# Recognizing an aromatic and charged surface: a nanobody against a Streptomyces sulfurtransferase

A site that mixes aromatic rings with charged groups poses a double problem: a binder has to cover the nonpolar surface while compensating any polar group that it deprives of water. The target here, a rhodanese-related sulfurtransferase from an unclassified Streptomyces, presents such a site. Its strands carry two tryptophans, an arginine and several smaller side chains, and the neighboring loops add acidic and polar groups.

Target sequence: MSDAEPLLDWLQNWYAQQCDGDWEHEWGVKIATLDNPGWTIEIDLEETDLEEREYSLQGFSRSTQDWVRTWTAEKTFHAACGPGNLTEALALFRTWATTTAPWTGAEPETPNR

Starting nanobody (VHH): QLQLVESGGGLVQAGGSLRLSCTASGSNYDMGWFRQGPGKEREFVAVINPGGTSTYYVDSVKGRFTISRDNAKNTLYLQMNSLKSEDTAVYYCAAFRTKDRQYYEYWGKGTRVTVSS

Predicted starting complex, target first:
């Protein structure tokens, strides 16, 4: 949870593990600023071991500039957050990505396609 | 901009069922349900993606609640089964997305669910 585990190094390693000569030509990680103000994070999950992982958690709002929202959609992890919440949003991705995968086996509860 | 209108709340006996609805005035949003119990902070309940193909639930409602959407009607649903007293809350519909460097988040006014023991 603390900065003792370098979050940016973790993200770089995760990205590098997805790179196989094909994935990085189509997919990747995007971090950008918002006019709110704030940040967005978009991390492509296609062809990763997270592709079939269930929808992520939604986040919190402590004040108008202190908030995080995370979700998955279209095989992409999304976050939006306040201007001071980028580290917190990335930490949510790491927590979700490294949590033991929820049961997704023989009888999925996924919505119809 | 986006209007969200919840309905379907009411008084129900423990063990019973209710179905909440939320009609949106637009489409292409992630949508979800949140709730606020007496004296508690608002908490996440369930979320569904714009296409309706992915869902996520807070652990306390898994197996009892089902979120779904009908995109032809721009309507979000929450089927609540095996209701417990701790499910008593005002339930809020929410919709959100990022477009053109702006994050949008909209909330309904809520619908009250009371589960009697």
């Amino acid at each position: 949870m603390s900065d003792a585990e370098p979050l940016l190094d973790w993200l770089q390693n995760w990205y590098a593990q997805q790179c196989d000569g094909d994935w990085e030509h189509e997919w990747g990680v995007k971090i950008a600023t918002l006019d709110n103000p704030g940040w967005t994070i978009e991390i492509d999950l296609e062809e990763t071991d997270l592709e079939e992982r269930e929808y992520s958690l939604q986040g919190f709002s402590r004040s108008t500039q202190d908030w995080v929202r995370t979700w998955t959609a279209e095989k992409t992890f999304h976050a939006a957050c306040g201007p001071g919440n980028l580290t917190e949003a990335l930490a949510l991705f790491r927590t979700w990505a490294t949590t033991t995968a929820p049961w997704t086996g023989a009888e999925p509860e996924t919505p119809n396609r | 901009q986006l209007q969200l209108v919840e309905s379907g709340g009411g008084l129900v006996q423990a063990g019973g069922s209710l179905r909440l609805s939320c009609t949106a005035s637009g489409s292409n949003y992630d949508m979800g349900w949140f709730r606020q119990g007496p004296g508690k902070e608002r908490e996440f309940v369930a979320v569904i993606n714009p296409g309706g193909t992915s869902t996520y639930y807070v652990d306390s409602v898994k197996g009892r609640f089902t979120i779904s959407r009908d995109n032809a009607k721009n309507t979000l649903y929450l089927q609540m089964n095996s209701l417990k007293s701790e499910d008593t809350a005002v339930y809020y519909c929410a919709a959100f997305r990022t477009k053109d460097r702006q994050y949008y988040e909209y909330w309904g006014k809520g619908t009250r669910v009371t589960v009697s023991s």

Every structure here is modeled, and every statement about binding is a prediction drawn from the computed interface, with nothing measured. Residues are numbered sequentially along each chain, without an antibody numbering scheme.

At the start, the binder's third hypervariable loop, CDR3, makes most of the contacts. Its F96 rests on target R69 and W71, and its Y103 lies against those two residues, W67 and A80. Binder R101, Q102 and E105 pair with target D35, N36 and R69, respectively. Outside this loop, binder D30 hydrogen-bonds to target W71, while binder V47 and Y56 meet target Y55.

## Round 1: G52→F and R101→Q

G52→F in the binder's CDR2 is combined with R101→Q in CDR3. Predicted binding is reduced, and the starting design stays.

G52 has no stable contact, whereas R101 holds target D35 through a salt bridge and a hydrogen bond between backbones. The variant cannot be placed reliably on the target. Loss of the positive charge is a plausible cause, but so is a bulky ring in place of a flexible glycine.

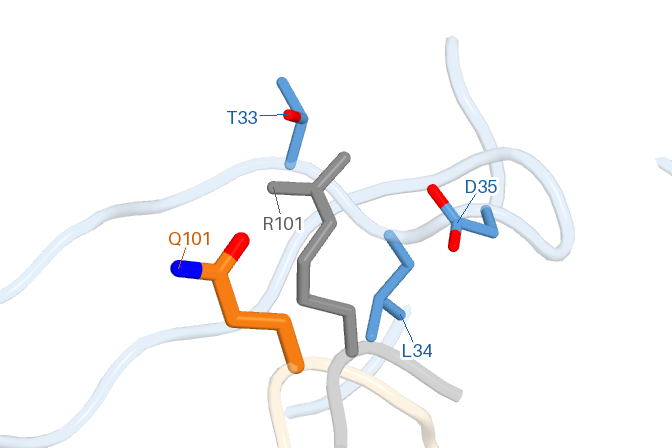
Binder R101→Q beside target T33, L34 and D35, with the old side chain gray, the new one orange and target residues blue. These views use one predicted model apiece and draw its polar contacts as dashes; the discussion ignores those that don't recur across predictions.

## Round 2: D30→Y

With D30→Y in the binder's CDR1, predicted affinity rises sharply, and this becomes the best design so far.

Aspartate offers target W71 a hydrogen bond, while tyrosine lies against both W71 and A73. An aromatic ring probably suits this largely nonpolar patch better than a carboxylate, which is costly to take out of water. The binder also shifts, and its K62 gains a salt bridge with target E54, so part of the benefit may arise there.

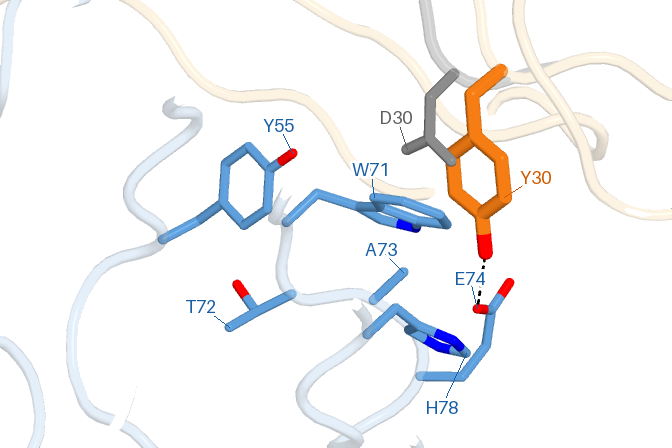
Binder D30→Y, with target residues including W71, A73 and E74.

## Round 3: E105→Y

The mutation E105→Y, late in CDR3, has a strongly negative predicted effect and is dropped.

Binder E105 forms a salt bridge with target R69. Tyrosine can stack against arginine but cannot balance its charge, and the model finds no dependable arrangement for this variant. The charge pair therefore appears to help position the loop.

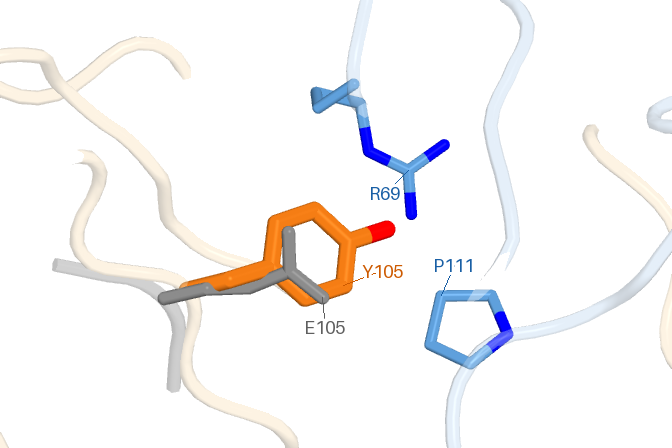
Binder E105→Y near target R69 and P111, with the variant laid onto the earlier design's pose.

## Round 4: Y30→D and Q102→T

Y30→D restores the original CDR1 residue, and Q102→T shortens a CDR3 side chain. Computed binding goes down steeply, so neither is kept.

Aspartate only grazes target W71 and A73, which tyrosine covers, and threonine loses glutamine's hydrogen bond to target N36. The binder shifts: its N49 reaches target E74, but its V47 leaves target L57 and its F96 leaves target R69. Round 2 suggests that the missing ring matters, although this pair alone cannot apportion the loss.

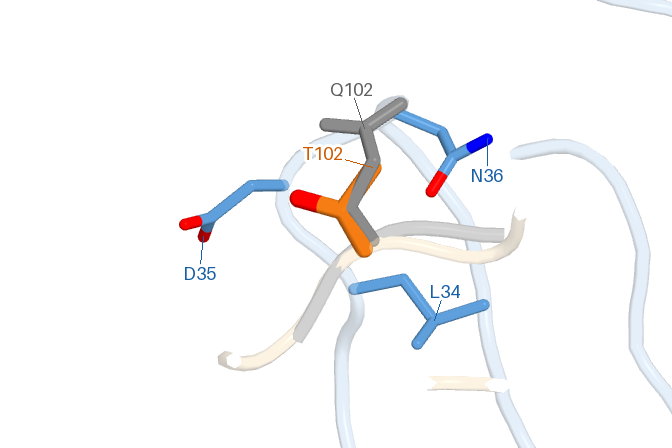
Binder Q102→T beside target L34, D35 and N36.

## Round 5: Y103→S

Y103→S in CDR3 makes the nanobody far less likely to bind, by the model. Tyrosine stays.

In the best design so far, binder Y103 fits against target W67, R69 and A80 and makes a backbone hydrogen bond to N36. Serine retains a hydroxyl but has no ring to span this surface, which may be why no credible complex emerges.

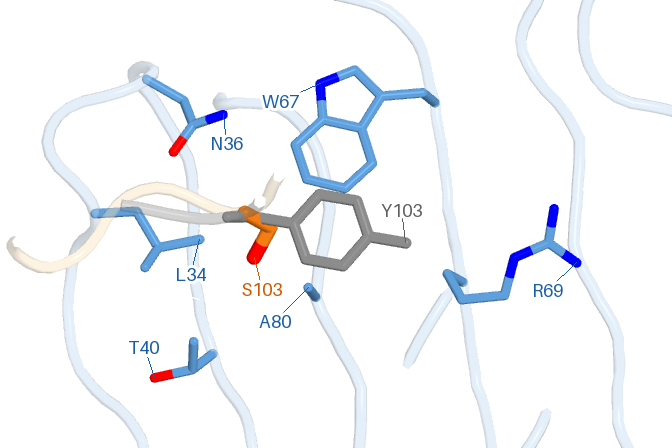
Binder Y103→S superposed on the earlier design's pose, with target residues including N36, W67, R69 and A80.

## Round 6: R101→T

Predicted affinity after the CDR3 mutation R101→T falls a long way, and arginine is retained.

Threonine is short and neutral, so it cannot reproduce the salt bridge to target D35, and the variant's placement is uncertain. Because this mutation comes alone, it supports more directly than round 1 the inference that this acidic spot favors a long, positive side chain.

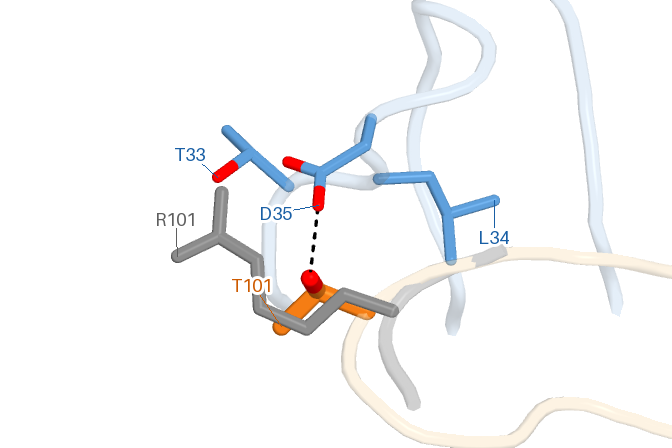
Binder R101→T beside target T33, L34 and D35.

## Round 7: T98→I

T98→I exchanges one branched CDR3 side chain for another. Predicted binding is improved, and I98 joins Y30 in the best design so far.

Threonine only brushes target L34, T40 and A80, whereas isoleucine presses against W71. Replacing a hydroxyl with a larger hydrocarbon group plausibly covers the indole better. Binder R101 also gains a hydrogen bond to target T33, which may contribute.

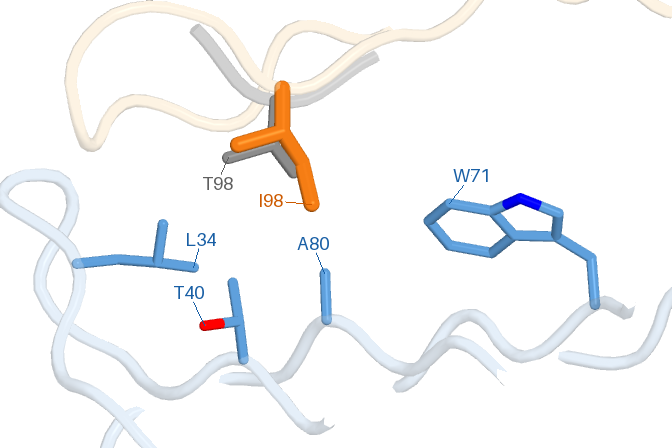
Binder T98→I among target L34, T40, W71 and A80.

## Round 8: Y30→D and I98→V

Y30→D is now paired with I98→V. The predicted effect is negative, so Y30 and I98 remain.

Both mutations withdraw packing from target W71. Aspartate hardly reaches it, and valine, one carbon smaller than isoleucine, makes only glancing contact with target L34 and T40. Binder Y103 picks up contact with W71, apparently too little to compensate. The cost of valine alone is unresolved.

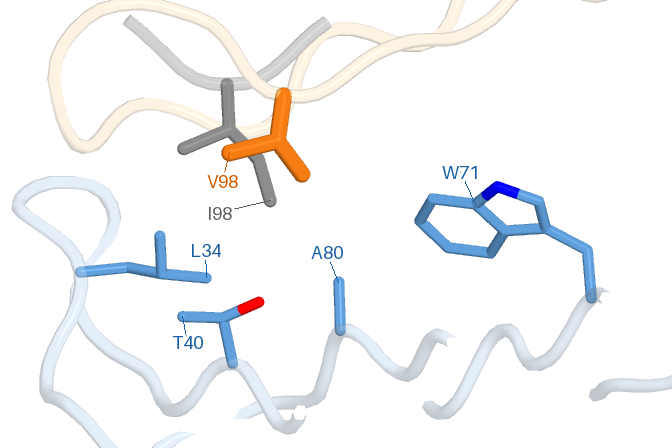
Binder I98→V among target L34, T40, W71 and A80.

## Round 9: Q102→T

Q102→T on its own leaves predicted binding essentially unchanged and is not adopted.

Glutamine lies against target N36 and hydrogen-bonds to it, while threonine merely skims L34, D35 and N36. The bond seems to bring little net benefit, as often happens when water can take a partner's place. This also points to Y30→D as the main liability in round 4, though that design lacks I98.

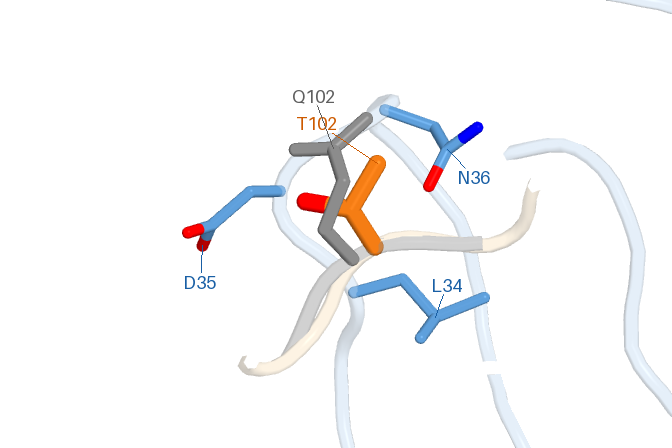
Binder Q102→T next to target L34, D35 and N36.

## Round 10: Y103→Q

With Y103→Q, computed binding goes down markedly, and the mutation is discarded.

Glutamine reaches farther than serine, yet this variant also lacks a well-defined position on the target. A flexible polar chain seems a poor substitute for a broad ring against target W67, R69 and A80.

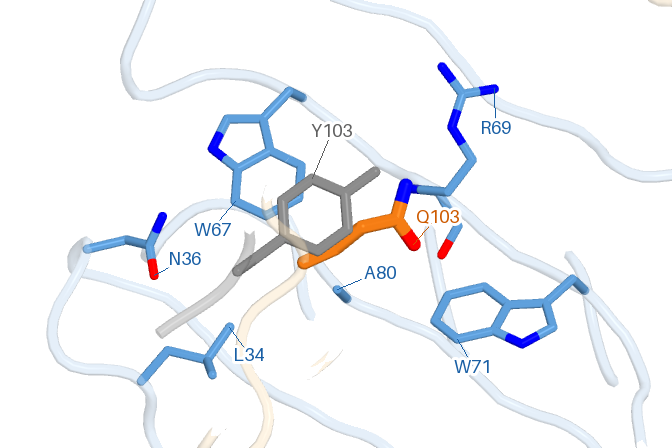
Binder Y103→Q laid onto the earlier design's pose, with target residues including N36, W67, R69 and A80.

## Round 11: G51→S

G51→S adds a small side chain to CDR2. The predicted effect is about neutral, and glycine stays.

Neither residue makes a lasting contact with the target. The position appears to tolerate serine without gaining anything from it.

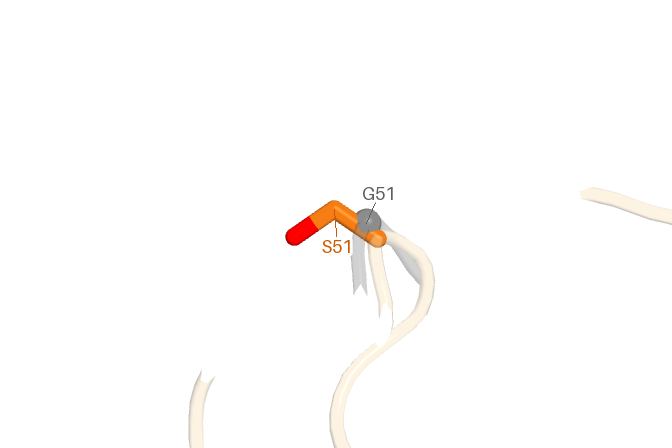
Binder G51→S, with no target residue close enough to be drawn.

## Round 12: G51→S and Q102→T

When G51→S and Q102→T are made together, predicted affinity holds roughly level. The best design so far is unchanged.

Serine again stays clear of the target, and threonine again gives up the hydrogen bond to target N36. Elsewhere, binder N49 gains a hydrogen bond to target E74, while binder I98 loses its packing against W71. These changes may offset each other, or each may be small.

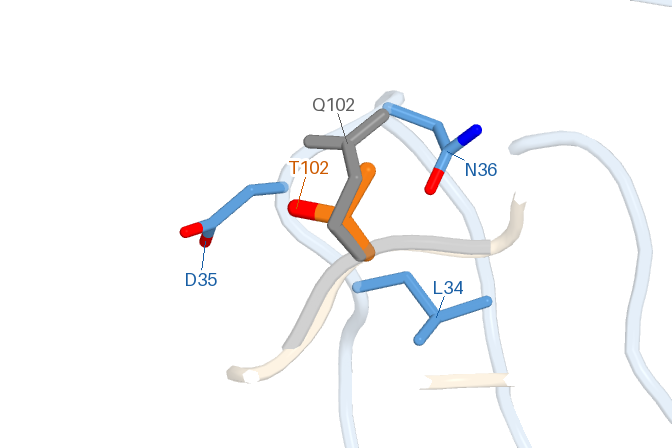
Binder Q102→T alongside target L34, D35 and N36.

## Round 13: N28→G and Q102→R

N28→G in CDR1 accompanies Q102→R in CDR3. The variant is more likely to bind, by the model, and both mutations are carried forward.

R102 stays against target N36 and trades glutamine's hydrogen bond for a hold on target D35, with packing, a salt bridge and a hydrogen bond to its backbone. Binder Y103 also regains contact with target W71. A second cation beside this acidic loop is an attractive explanation. Position 28 has no persistent contact before or after, but glycine could alter the shape of CDR1, so the gain belongs to the pair.

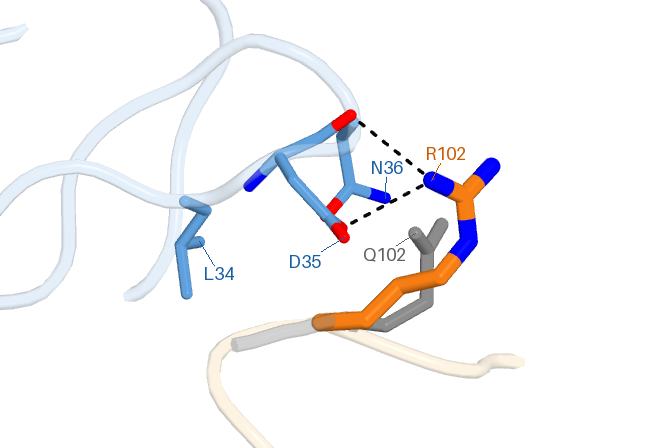
Binder Q102→R beside target L34, D35 and N36.

## Round 14: Y103→W

Y103→W enlarges the aromatic side chain. Predicted binding is reduced, and tyrosine is kept.

Tryptophan meets the same target residues, W67, R69, W71 and A80, and preserves the backbone hydrogen bond to N36, so its own contacts do not explain the decline. Binder I98, however, loses its packing against W71. The larger ring may be accommodated at this neighbor's expense.

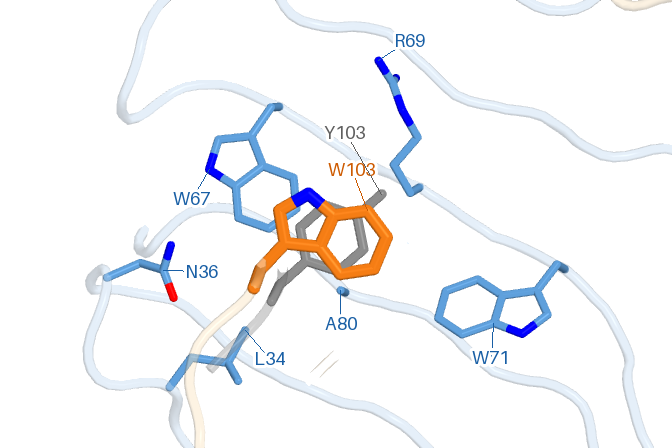
Binder Y103→W, with target residues including W67, R69, W71 and A80.

## Round 15: Y30→F and Y103→L

Y30→F and Y103→L replace two binder tyrosines. Predicted affinity falls sharply, and both mutations are set aside.

Phenylalanine still covers target W71 and A73 but lacks the hydrogen bond that Y30 by now makes to target E74. Leucine keeps the backbone bond to target N36 and the contact with W67, but no longer lies against R69, W71 or A80. The binder shifts, and its R101 gains a hydrogen bond to the backbone of target T33. Earlier results at position 103 make leucine the likelier cause, though the hydroxyl at 30 may also count.

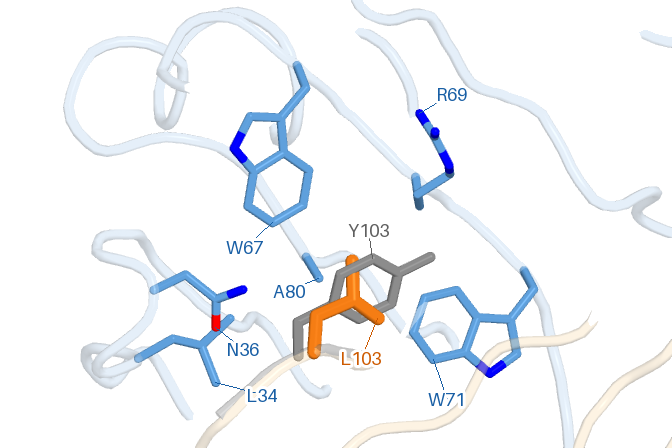
Binder Y103→L, with target residues including N36, W67, R69 and W71.

## Round 16: N49→K

N49→K places a positive charge in CDR2. Computed binding goes down heavily, so asparagine remains.

N49 makes only slight contact with target E74, and lysine forms a salt bridge with it. The contacts do not account for the result. Crowding or the cost of dehydrating the charges might outweigh the attraction, since a salt bridge is not automatically a net gain.

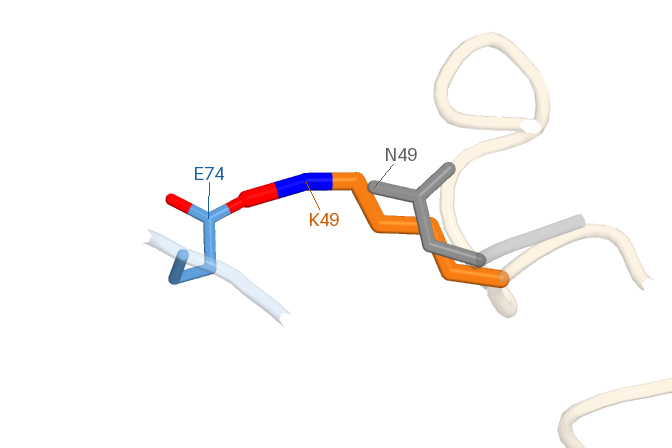
Binder N49→K beside target E74.

## Round 17: F96→P

For F96→P, near the start of CDR3, the predicted effect is strongly negative, and the mutation is rejected.

In the best design so far, F96 spans target L57 and W71. Proline makes no sustained contact, and the nanobody adopts a different pose. Proline both removes aromatic surface and restricts the backbone, and either could be responsible.

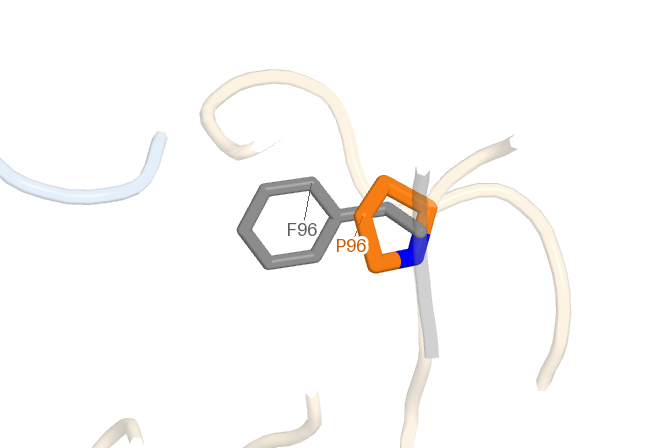
Binder F96→P, with the old binder laid onto the new pose and no target residue close enough to be drawn.

## The resulting design

The best design overall comes from round 13 and carries N28→G, D30→Y, T98→I and Q102→R. Its predicted binding is greatly improved over the start, and its interface is modeled with confidence.

Final nanobody: QLQLVESGGGLVQAGGSLRLSCTASGSGYYMGWFRQGPGKEREFVAVINPGGTSTYYVDSVKGRFTISRDNAKNTLYLQMNSLKSEDTAVYYCAAFRIKDRRYYEYWGKGTRVTVSS

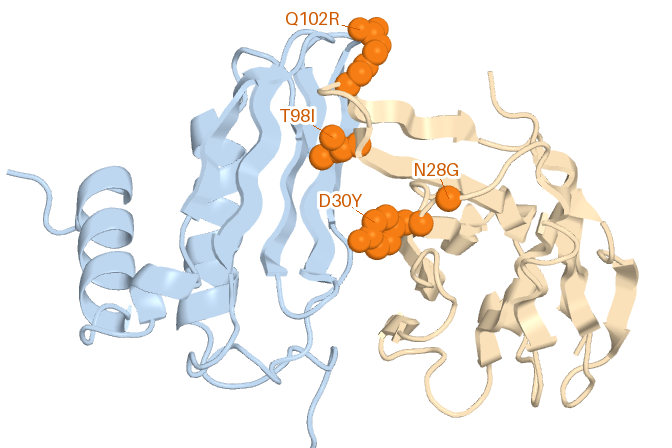
The whole final complex, with the target pale blue, the binder pale orange and the side chains that differ from the start as orange spheres.

## What this target asks of a binder

The predictions favor aromatic and aliphatic cover around target W71, supplied by binder Y30, F96, I98 and Y103. Tyrosine outperforms aspartate at 30, and isoleucine outperforms threonine at 98. At 103, which also covers target W67, R69 and A80, tyrosine fares best of the residues tried, with tryptophan the least costly substitute.

Around this core, they favor complementary charges: binder R101 beside target D35, and binder E105 opposite target R69. Position 102 tolerates threonine, while arginine there, tested only together with G28, accompanies a predicted gain. Binder F34, F44, V47, Y56 and K62 extend the interface along the target loop from E54 to L57, though no mutation tests their importance.

The predictions argue against small or nonaromatic residues at 103, aspartate at 30, proline at 96 and the neutral replacements tried at 101 and 105. They also disfavor lysine at 49, even though it finds an oppositely charged partner.